Interviewer: How does an antibody grip a surface where exposed hydrophobic side chains sit among lysines?

Designer: It has to cover the nonpolar patch while leaving the charges in water or giving them partners. That is the problem at this largely helical site on the bacterial quinol monooxygenase YgiN. All structures and binding effects here are computed predictions, not laboratory measurements.

Interviewer: The target sequence is: MAQTSTAPVVRMAELEIDPAQLDAYTALLTEEIEASVRIEPGVLALNAVAVKGSPNQIRILEVYADQAAYEAHLKTPHFLKYKSGTAAMVRSLRLIETDPVMLCSKPGKGADACSPATR

The starting antibody Fv is: VH: EVQLVQSGAEVKKPGASVKVSCKASGYTSTYTFSHWVRQAPGQGLEWIGGIFITYGITYYRRKFQGRVTMTADTSTSTVYMELSSLRSEDTAVYYCARNYAEGLIIELALYYWGQGTLVTVSS VL: DVQVTQSPSSLSASVGDRVTITCRSSQSLYDDYYPNYLSWYLHKPGKAPQLLIYDAKKLASGVPDRFSGSGSGTDFTLTISSLQPEDFATYYCLQYYQFRLTFGQGTKVEIK

This is the structural model for those sequences.
Amino acid sequence: MAQTSTAPVVRMAELEIDPAQLDAYTALLTEEIEASVRIEPGVLALNAVAVKGSPNQIRILEVYADQAAYEAHLKTPHFLKYKSGTAAMVRSLRLIETDPVMLCSKPGKGADACSPATR
Amino acid sequence: EVQLVQSGAEVKKPGASVKVSCKASGYTSTYTFSHWVRQAPGQGLEWIGGIFITYGITYYRRKFQGRVTMTADTSTSTVYMELSSLRSEDTAVYYCARNYAEGLIIELALYYWGQGTLVTVSS
Amino acid sequence: DVQVTQSPSSLSASVGDRVTITCRSSQSLYDDYYPNYLSWYLHKPGKAPQLLIYDAKKLASGVPDRFSGSGSGTDFTLTISSLQPEDFATYYCLQYYQFRLTFGQGTKVEIK
Repeated sequence: MAQTSTAPVVRMAELEIDPAQLDAYTALLTEEIEASVRIEPGVLALNAVAVKGSPNQIRILEVYADQAAYEAHLKTPHFLKYKSGTAAMVRSLRLIETDPVMLCSKPGKGADACSPATR
Repeated sequence: EVQLVQSGAEVKKPGASVKVSCKASGYTSTYTFSHWVRQAPGQGLEWIGGIFITYGITYYRRKFQGRVTMTADTSTSTVYMELSSLRSEDTAVYYCARNYAEGLIIELALYYWGQGTLVTVSS
Repeated sequence: DVQVTQSPSSLSASVGDRVTITCRSSQSLYDDYYPNYLSWYLHKPGKAPQLLIYDAKKLASGVPDRFSGSGSGTDFTLTISSLQPEDFATYYCLQYYQFRLTFGQGTKVEIK
């Protein structure tokens, strides 16, 4: 059943980032997420957060329209820029397959609304 | 169709540098990776490094770090590999290789290969 | 760095034989749950390498269907179902996980 092209793909990424490179990593991640949501109709959500008290511990909820959308995402220039540019910054990555229980959000301001954290 | 044409054979003395070029023709993609791979006599294929041409992001095999520089001139569709402090062990045929890309999809396998450039390092 | 080890280093075979070459990676190449970052190449003296299989299992354009790839994670296999005269060559696997590429040491397929 997980192989149907119409089933959504939902994954949780857990990353540990080298603290000395966290700002550079965050810049590349922010660029990648913005481009993915704007350009790829099959990327439905990419929501990245840092664990309070452990800012180098990143969690990303990823929602793709189907398996084909996910596979295409992995081969885009913006994803490959991020992946190649951050390779030395990522200490560990764990990608967890999930079954959605409920995915809800309010409609955003126009198409491709992404709101990075400002401090 | 797509062709990768490399610069001609080189004969160098130990301690010198060599710069090999690889010009792409027929390749229309905006986004490309280029790689350099060598084969010394009696040895297998060895990856030296690569460059994500569009963004200038480079990756070198650790044993070449500090001796290799890869650059790209996107206006001429040409990539360069410069290897310094040459040793006799650097005698090899050097290949450039590139990925396939169509629209927003980049395939990372080495689809296109240059003809090879023989670099001979001898005193 | 990710290492890949091919087996065997060489083999002798006759036209029509089924040939199997294995490639083992020091770590999983199935990090993103698709694709596997592994490809197979054919190399003959005096010629550039030729792509046969990409993403572990996908046949490259123009490559005969007697070639196939299988495996996932750390263990991968190239199979030639019925060896032809033009298939006597050296075969290489290549891992390209995280943009640091490593070739296997090669498998020379020789005529028996």

Binder residues are marked VH or VL and numbered sequentially along each chain; unmarked residues are the target's. Each trial is compared with the reference, the best design so far.

The first trial puts tryptophan in place of VH Phe52, serine in place of VH Leu104, threonine in place of VH Glu107 and phenylalanine in place of VL Asp32. What happens?

Designer: The original hydrophobic pair touches Leu80 and Pro77, and the acids pair with Lys75 and Lys83. Predicted binding is much weaker, with no reliable pose. Losing both salt bridges may contribute.

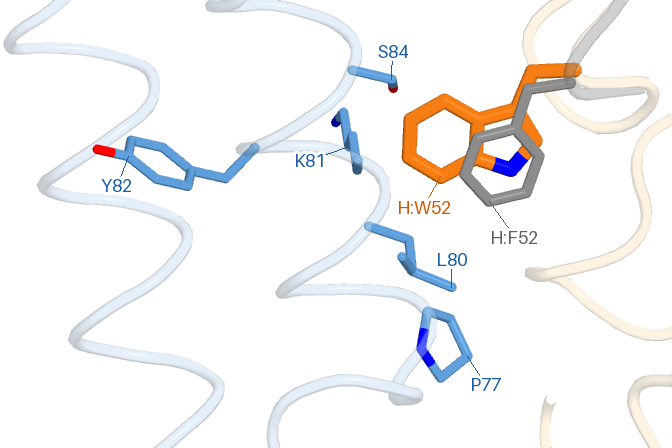
Tryptophan in place of VH Phe52, overlaid on the reference pose near Leu80 and Lys81, with the old side chain gray, the new orange and target residues blue. The close-ups each come from a single predicted structure, whose polar contacts are dashed; the text goes by what most predictions agree on, which may be fewer bonds.

Interviewer: What about valine in place of VH Ile106, histidine in place of VL Leu29 and threonine in place of VL Asp32?

Designer: VH Ile106 covers Pro77 and Leu80 and bonds backbone to backbone with Lys75. VL Leu29 has no steady contact, while VL Asp32 engages Tyr70 and Lys83. The prediction is essentially unchanged, so the reference stays. Valine keeps isoleucine's contacts. Threonine hydrogen-bonds to Glu97, perhaps offsetting the loss of the aspartate's contacts and of bonds to Ser84 and Leu95.

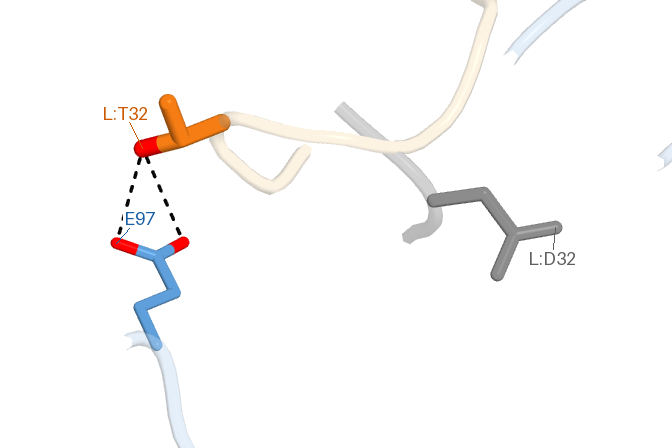
Threonine in place of VL Asp32 near Glu97, with the old binder overlaid on the new pose.

Interviewer: And glutamine in place of both VH Glu107 and VL Lys58, glutamate in place of VL Tyr33 and serine in place of VL Phe99?

Designer: The first two residues respectively attract and repel Lys75. The tyrosine touches Leu95 and Glu97, the phenylalanine Leu80, Lys83 and Ser84. This comes out about level in the prediction and is not kept. VL Glu33 pairs with Arg11 but sits near the like-charged Glu97. The Lys75 salt bridges disappear, possibly balanced by new packing on Pro77, Lys81 and Ala87.

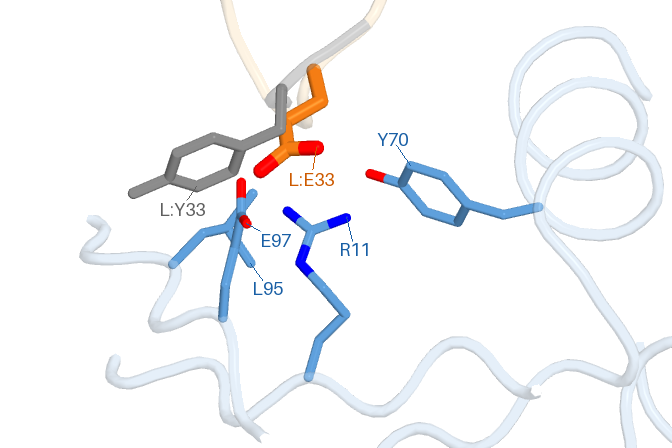
Glutamate in place of VL Tyr33, with Arg11, Leu95 and Glu97.

Interviewer: Suppose we put asparagine in place of VH Tyr31 and VH Phe33, tryptophan in place of VH Tyr59 and phenylalanine in place of VH Leu104?

Designer: VH Tyr31 and VH Leu104 rest on Pro77, VH Phe33 grazes Leu80, and VH Tyr59 hydrogen-bonds to Ser84. The predicted effect is strongly negative, and no dependable pose emerges. Disturbed packing around Pro77 is one possible cause.

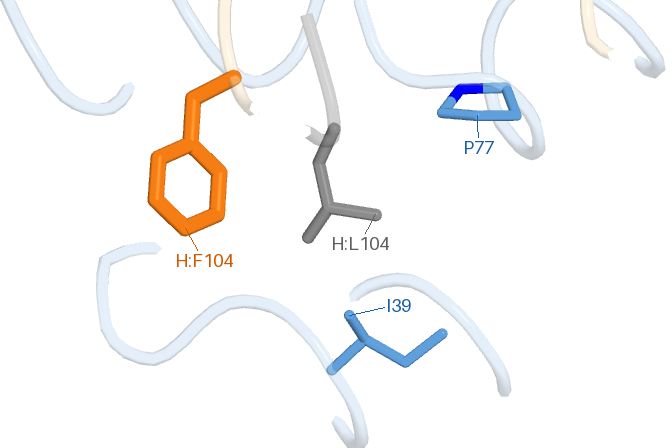
Phenylalanine in place of VH Leu104, overlaid on the reference pose near Ile39 and Pro77.

Interviewer: How about isoleucine in place of VH Phe33, methionine in place of VH Phe52 and phenylalanine in place of VH Tyr59?

Designer: Both original phenylalanines lie by Leu80, and the tyrosine bonds to Ser84. Predicted binding is weaker. Methionine reaches Leu80 and Lys81, but isoleucine makes no steady contact, the Ser84 bond goes with the hydroxyl, and VL Tyr33 releases Leu95. Those losses probably outweigh the added packing.

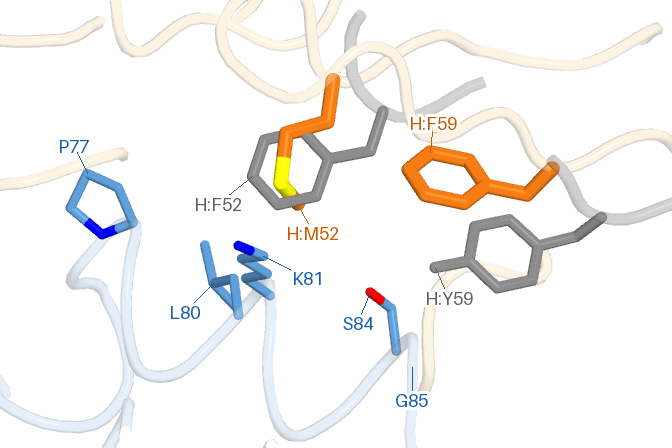
Methionine in place of VH Phe52 and phenylalanine in place of VH Tyr59, with Leu80, Lys81 and Ser84.

Interviewer: What follows from lysine in place of VH Leu108 and VL Asp31, with isoleucine in place of VL Asp55?

Designer: The leucine sits against Leu80, VL Asp31 brushes Lys83 and Leu93, and VL Asp55 pairs with Lys75. The variant comes out far behind in the prediction, without a trustworthy pose. Added positive charge plausibly suits this lysine-rich surface poorly.

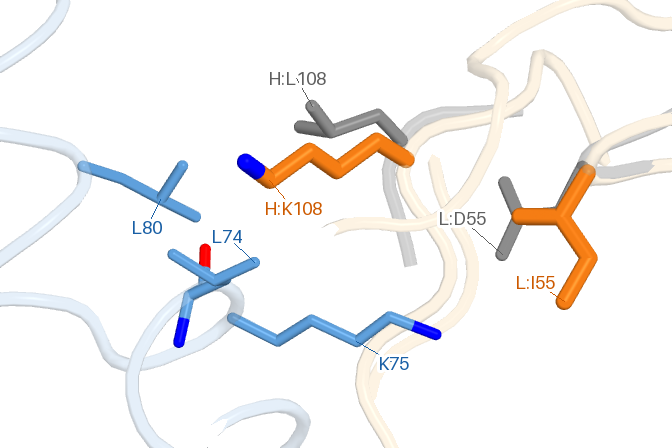
Lysine in place of VH Leu108 and isoleucine in place of VL Asp55, overlaid on the reference pose near Lys75 and Leu80.

Interviewer: And arginine in place of VH Tyr31, valine in place of VH Leu104 and isoleucine in place of VL Asp55?

Designer: That alters the Pro77 packing and a Lys75 salt bridge. Predicted binding is far weaker, and the pose is uncertain. The acid's removal is shared with the previous trial, but neither isolates it.

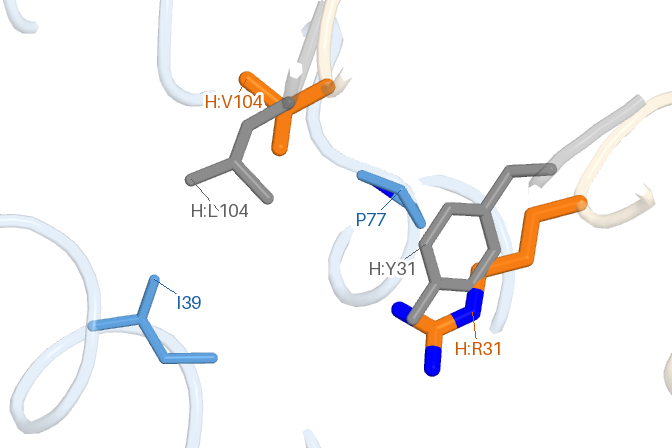
Valine in place of VH Leu104 and arginine in place of VH Tyr31, with Ile39 and Pro77.

Interviewer: Next come tryptophan in place of VH Tyr55, glutamine in place of VH Glu107, isoleucine in place of VL Asp32 and glutamate in place of VL Phe99.

Designer: In order, the old residues meet Lys81, Lys75, Lys83 and the patch around Leu80. The predicted effect is large and negative. No pose is firm enough to explain it, though a charge beside Leu80 could be costly.

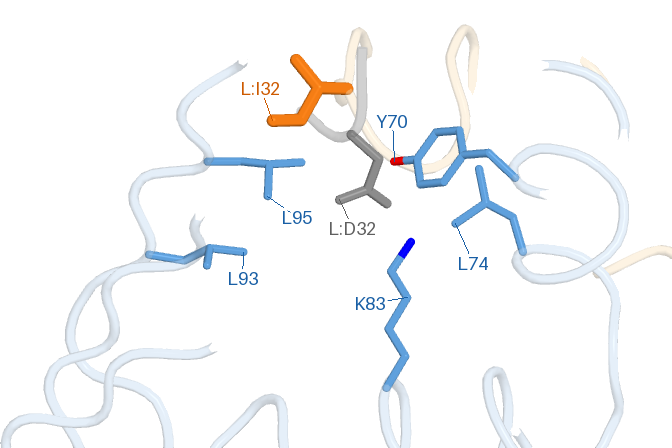
Isoleucine in place of VL Asp32, with Tyr70, Lys83 and Leu95.

Interviewer: What of tryptophan in place of VH Ile106 and VH Glu107, valine in place of VL Asp31 and threonine in place of VL Phe99?

Designer: The VH pair holds Lys75, Pro77 and Leu80, and both VL residues border Lys83. This falls far behind in the prediction, with no settled placement. Adjacent tryptophans may be too bulky here.

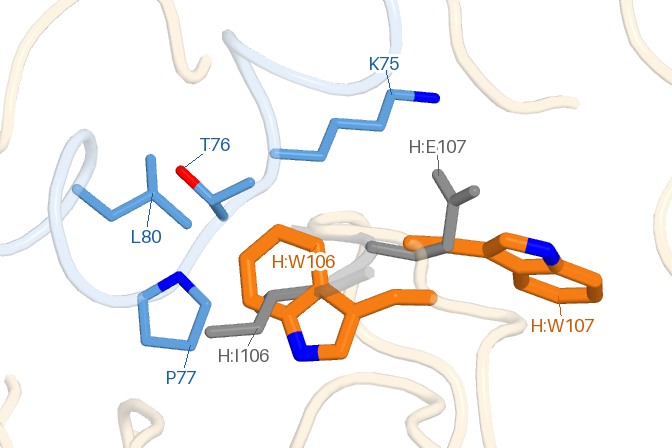
Tryptophan in place of VH Ile106 and VH Glu107, overlaid on the reference pose near Lys75, Pro77 and Leu80.

Interviewer: And leucine in place of VH Tyr31, glutamate in place of VH Ile57 and aspartate in place of VL Tyr34?

Designer: The tyrosines touch Pro77 and Glu71 respectively, and the isoleucine skims Lys81 and Ser84. Predicted binding is much weaker, leaving the pose unresolved. Aspartate might repel Glu71, so acids need not help everywhere.

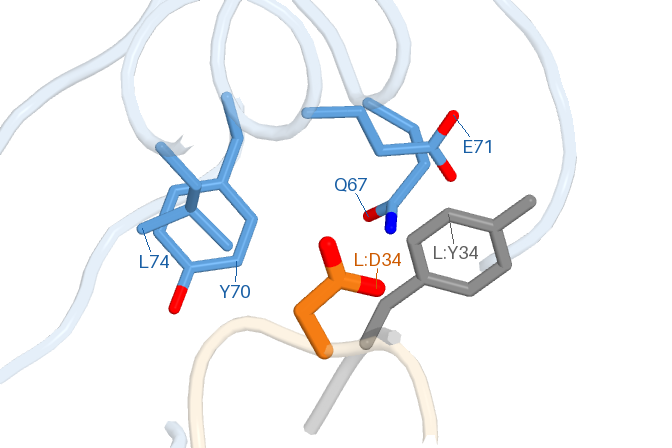
Aspartate in place of VL Tyr34, overlaid on the reference pose near Glu71 and Leu74.

Interviewer: What about valine in place of VH Ile106, phenylalanine in place of VH Leu110, glutamate in place of VL Tyr30 and asparagine in place of VL Asp31?

Designer: Only the isoleucine has firm contacts, with Lys75, Pro77 and Leu80. Predicted binding is stronger, and this becomes the reference. Valine preserves those contacts, VL Glu30 pairs with Arg11, VL Asn31 hydrogen-bonds to Glu97, and VH Phe110 has no steady partner. The pose shifts, settling VH Ile57 on Lys81, Ser84 and Gly85 while dropping hydrogen bonds to Ser84 and Tyr70. The new VL contacts may explain the gain, but no mutation is isolated.

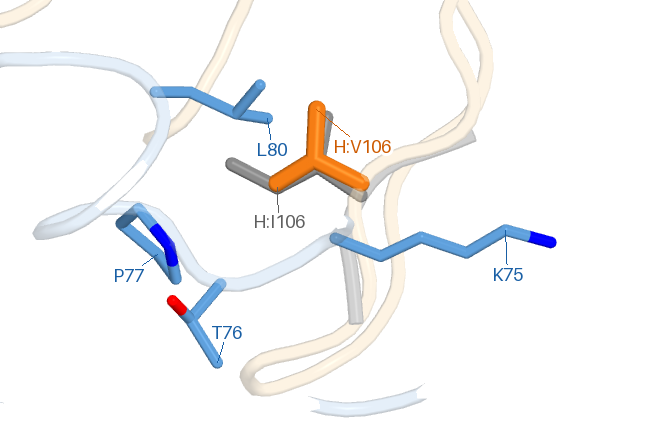
Valine in place of VH Ile106, with Lys75, Pro77 and Leu80.

Interviewer: From there, take asparagine in place of VH Phe33, glycine in place of VH Phe52 and tyrosine in place of VL Asn31.

Designer: Both rings now cover Leu80, and VL Asn31 bonds to Glu97. The predicted effect is sharply negative, with no credible pose. Uncovering Leu80 is a likely contributor.

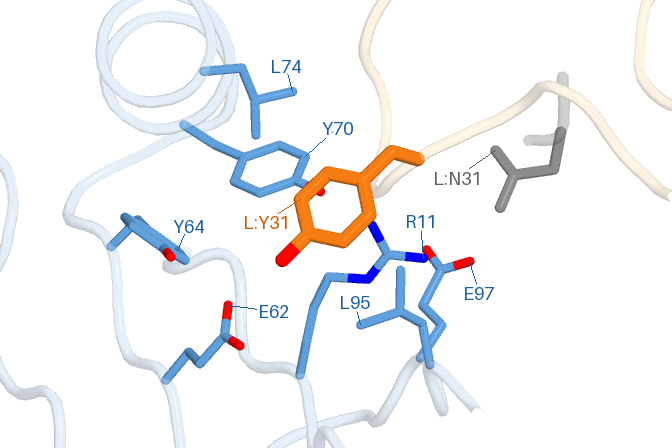
Tyrosine in place of VL Asn31, overlaid on the reference pose near Leu95 and Glu97.

Interviewer: How about methionine in place of VH Ile105, threonine in place of VL Asp32 and aspartate in place of VL Gln98?

Designer: The isoleucine leans on Lys75, VL Asp32 now lacks a steady contact, and the glutamine hydrogen-bonds to Lys83. This comes out ahead in the prediction and becomes the reference. Methionine stays on Lys75, threonine grazes Leu95, and VL Asp98 forms a salt bridge with Lys83. VL Asn31 gains a backbone bond with Leu95, and VL Tyr33 hydrogen-bonds to Glu62. The charge pair and a better-seated loop may both help.

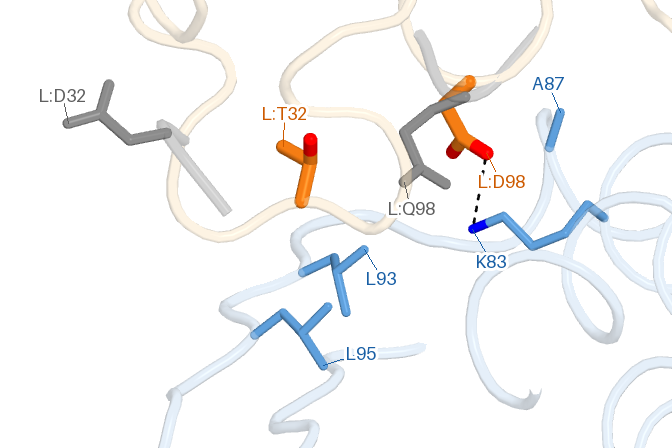
Aspartate in place of VL Gln98 and threonine in place of VL Asp32, with Lys83 and Leu95.

Interviewer: And glycine in place of VH Leu104, isoleucine in place of VH Val106, serine in place of VL Thr32 and phenylalanine in place of VL Tyr34?

Designer: Both VH residues cover Pro77, the threonine brushes Leu95, and the tyrosine bonds to Leu74's backbone. Predicted binding is weaker. Isoleucine and serine keep their predecessors' contacts, but glycine hardly reaches Pro77 and phenylalanine moves to Phe79 and Leu80. Thinner Pro77 packing and lost bonds to the Leu74 and Leu95 backbones could account for it.

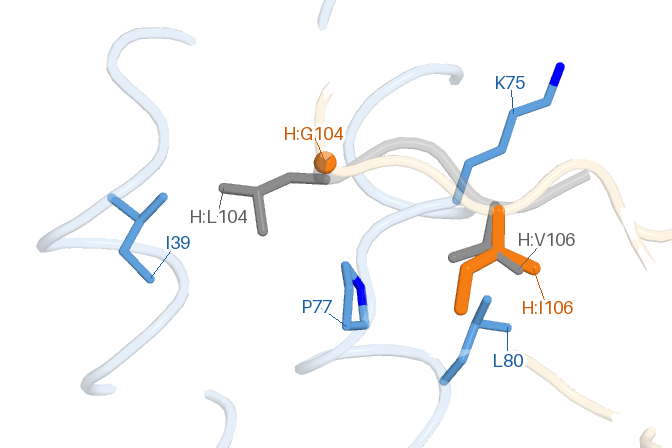
Isoleucine in place of VH Val106 and glycine in place of VH Leu104, with Lys75, Pro77 and Leu80.

Interviewer: What about isoleucine in place of VH Met105 and VH Val106, leucine in place of VH Phe110 and glycine in place of VL Asp98?

Designer: The first two meet Lys75, the phenylalanine has no steady contact, and the aspartate pairs with Lys83. The variant lands far behind in the prediction. The VH residues make their starting contacts, but glycine leaves Lys83, and the bonds to the Leu74 and Leu95 backbones vanish. That suggests the cost lies mainly in VL.

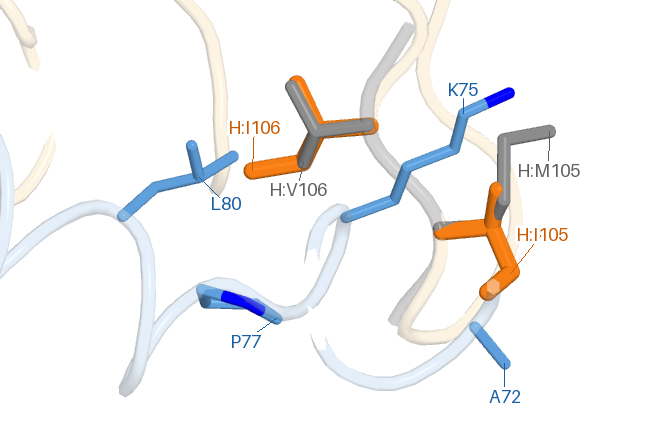
Isoleucine in place of VH Val106 and VH Met105, with Ala72, Lys75 and Pro77.

Interviewer: And asparagine in place of VL Tyr37, glutamate in place of VL Asp55 and lysine in place of VL Asp98?

Designer: The tyrosine rests on Lys75, and the acids pair with Lys75 and Lys83. Predicted binding is far weaker. Glutamate keeps its salt bridge, but the other two lose contact, and the pose shifts, breaking bonds to Leu74 and Leu95. Repulsion between the new lysine and Lys83 plausibly contributes.

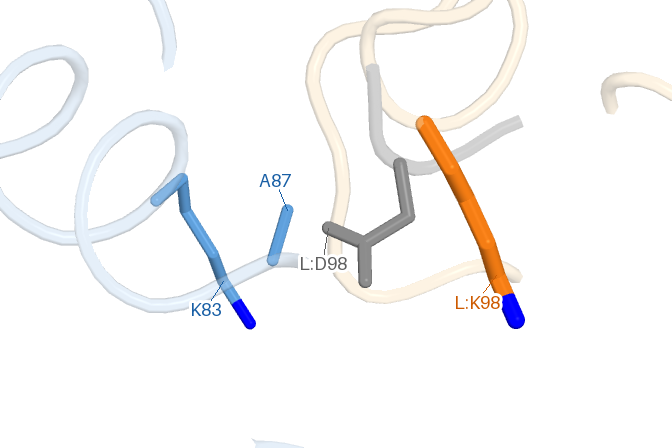
Lysine in place of VL Asp98, with Lys83 and Ala87.

Interviewer: Which design is best overall?

Designer: The one carrying VH Met105, VH Val106, VH Phe110, VL Glu30, VL Asn31, VL Thr32 and VL Asp98. Its predicted binding is far stronger than the start's, with moderate confidence in the interface. Its sequence is: VH: EVQLVQSGAEVKKPGASVKVSCKASGYTSTYTFSHWVRQAPGQGLEWIGGIFITYGITYYRRKFQGRVTMTADTSTSTVYMELSSLRSEDTAVYYCARNYAEGLMVELAFYYWGQGTLVTVSS VL: DVQVTQSPSSLSASVGDRVTITCRSSQSLENTYYPNYLSWYLHKPGKAPQLLIYDAKKLASGVPDRFSGSGSGTDFTLTISSLQPEDFATYYCLQYYDFRLTFGQGTKVEIK

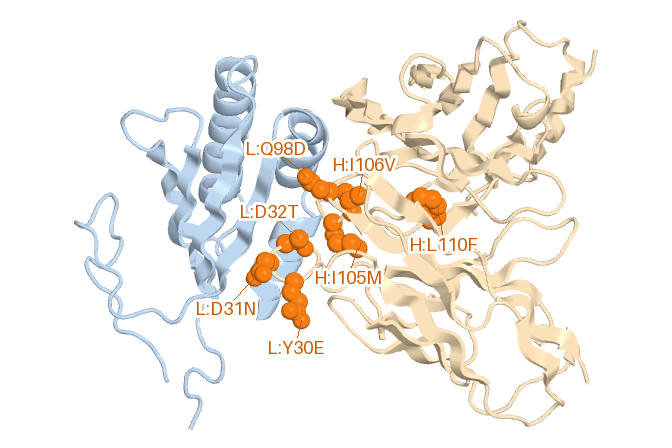
The final complex, with the target pale blue, the binder pale orange and side chains that differ from the start as orange spheres.

Interviewer: So what does this target want?

Designer: The predictions favor hydrophobic cover for Pro77 and Leu80, from aromatics at VH 31, 33 and 52 and medium aliphatic side chains at VH 104, 106 and 108. They favor acids at VH 107 and VL 55 facing Lys75, and at VL 98 facing Lys83. Tyrosines at VL 33 and 34 add packing and hydrogen bonds at Glu62 and Leu74, while the backbones of VH 106 and VL 31 bond to Lys75 and Leu95.

They disfavor added positive charge near the lysines, small or polar replacements over the hydrophobic patch, and tryptophans crowding the VH loops. Because the mutations come in groups, each single-position preference remains an inference.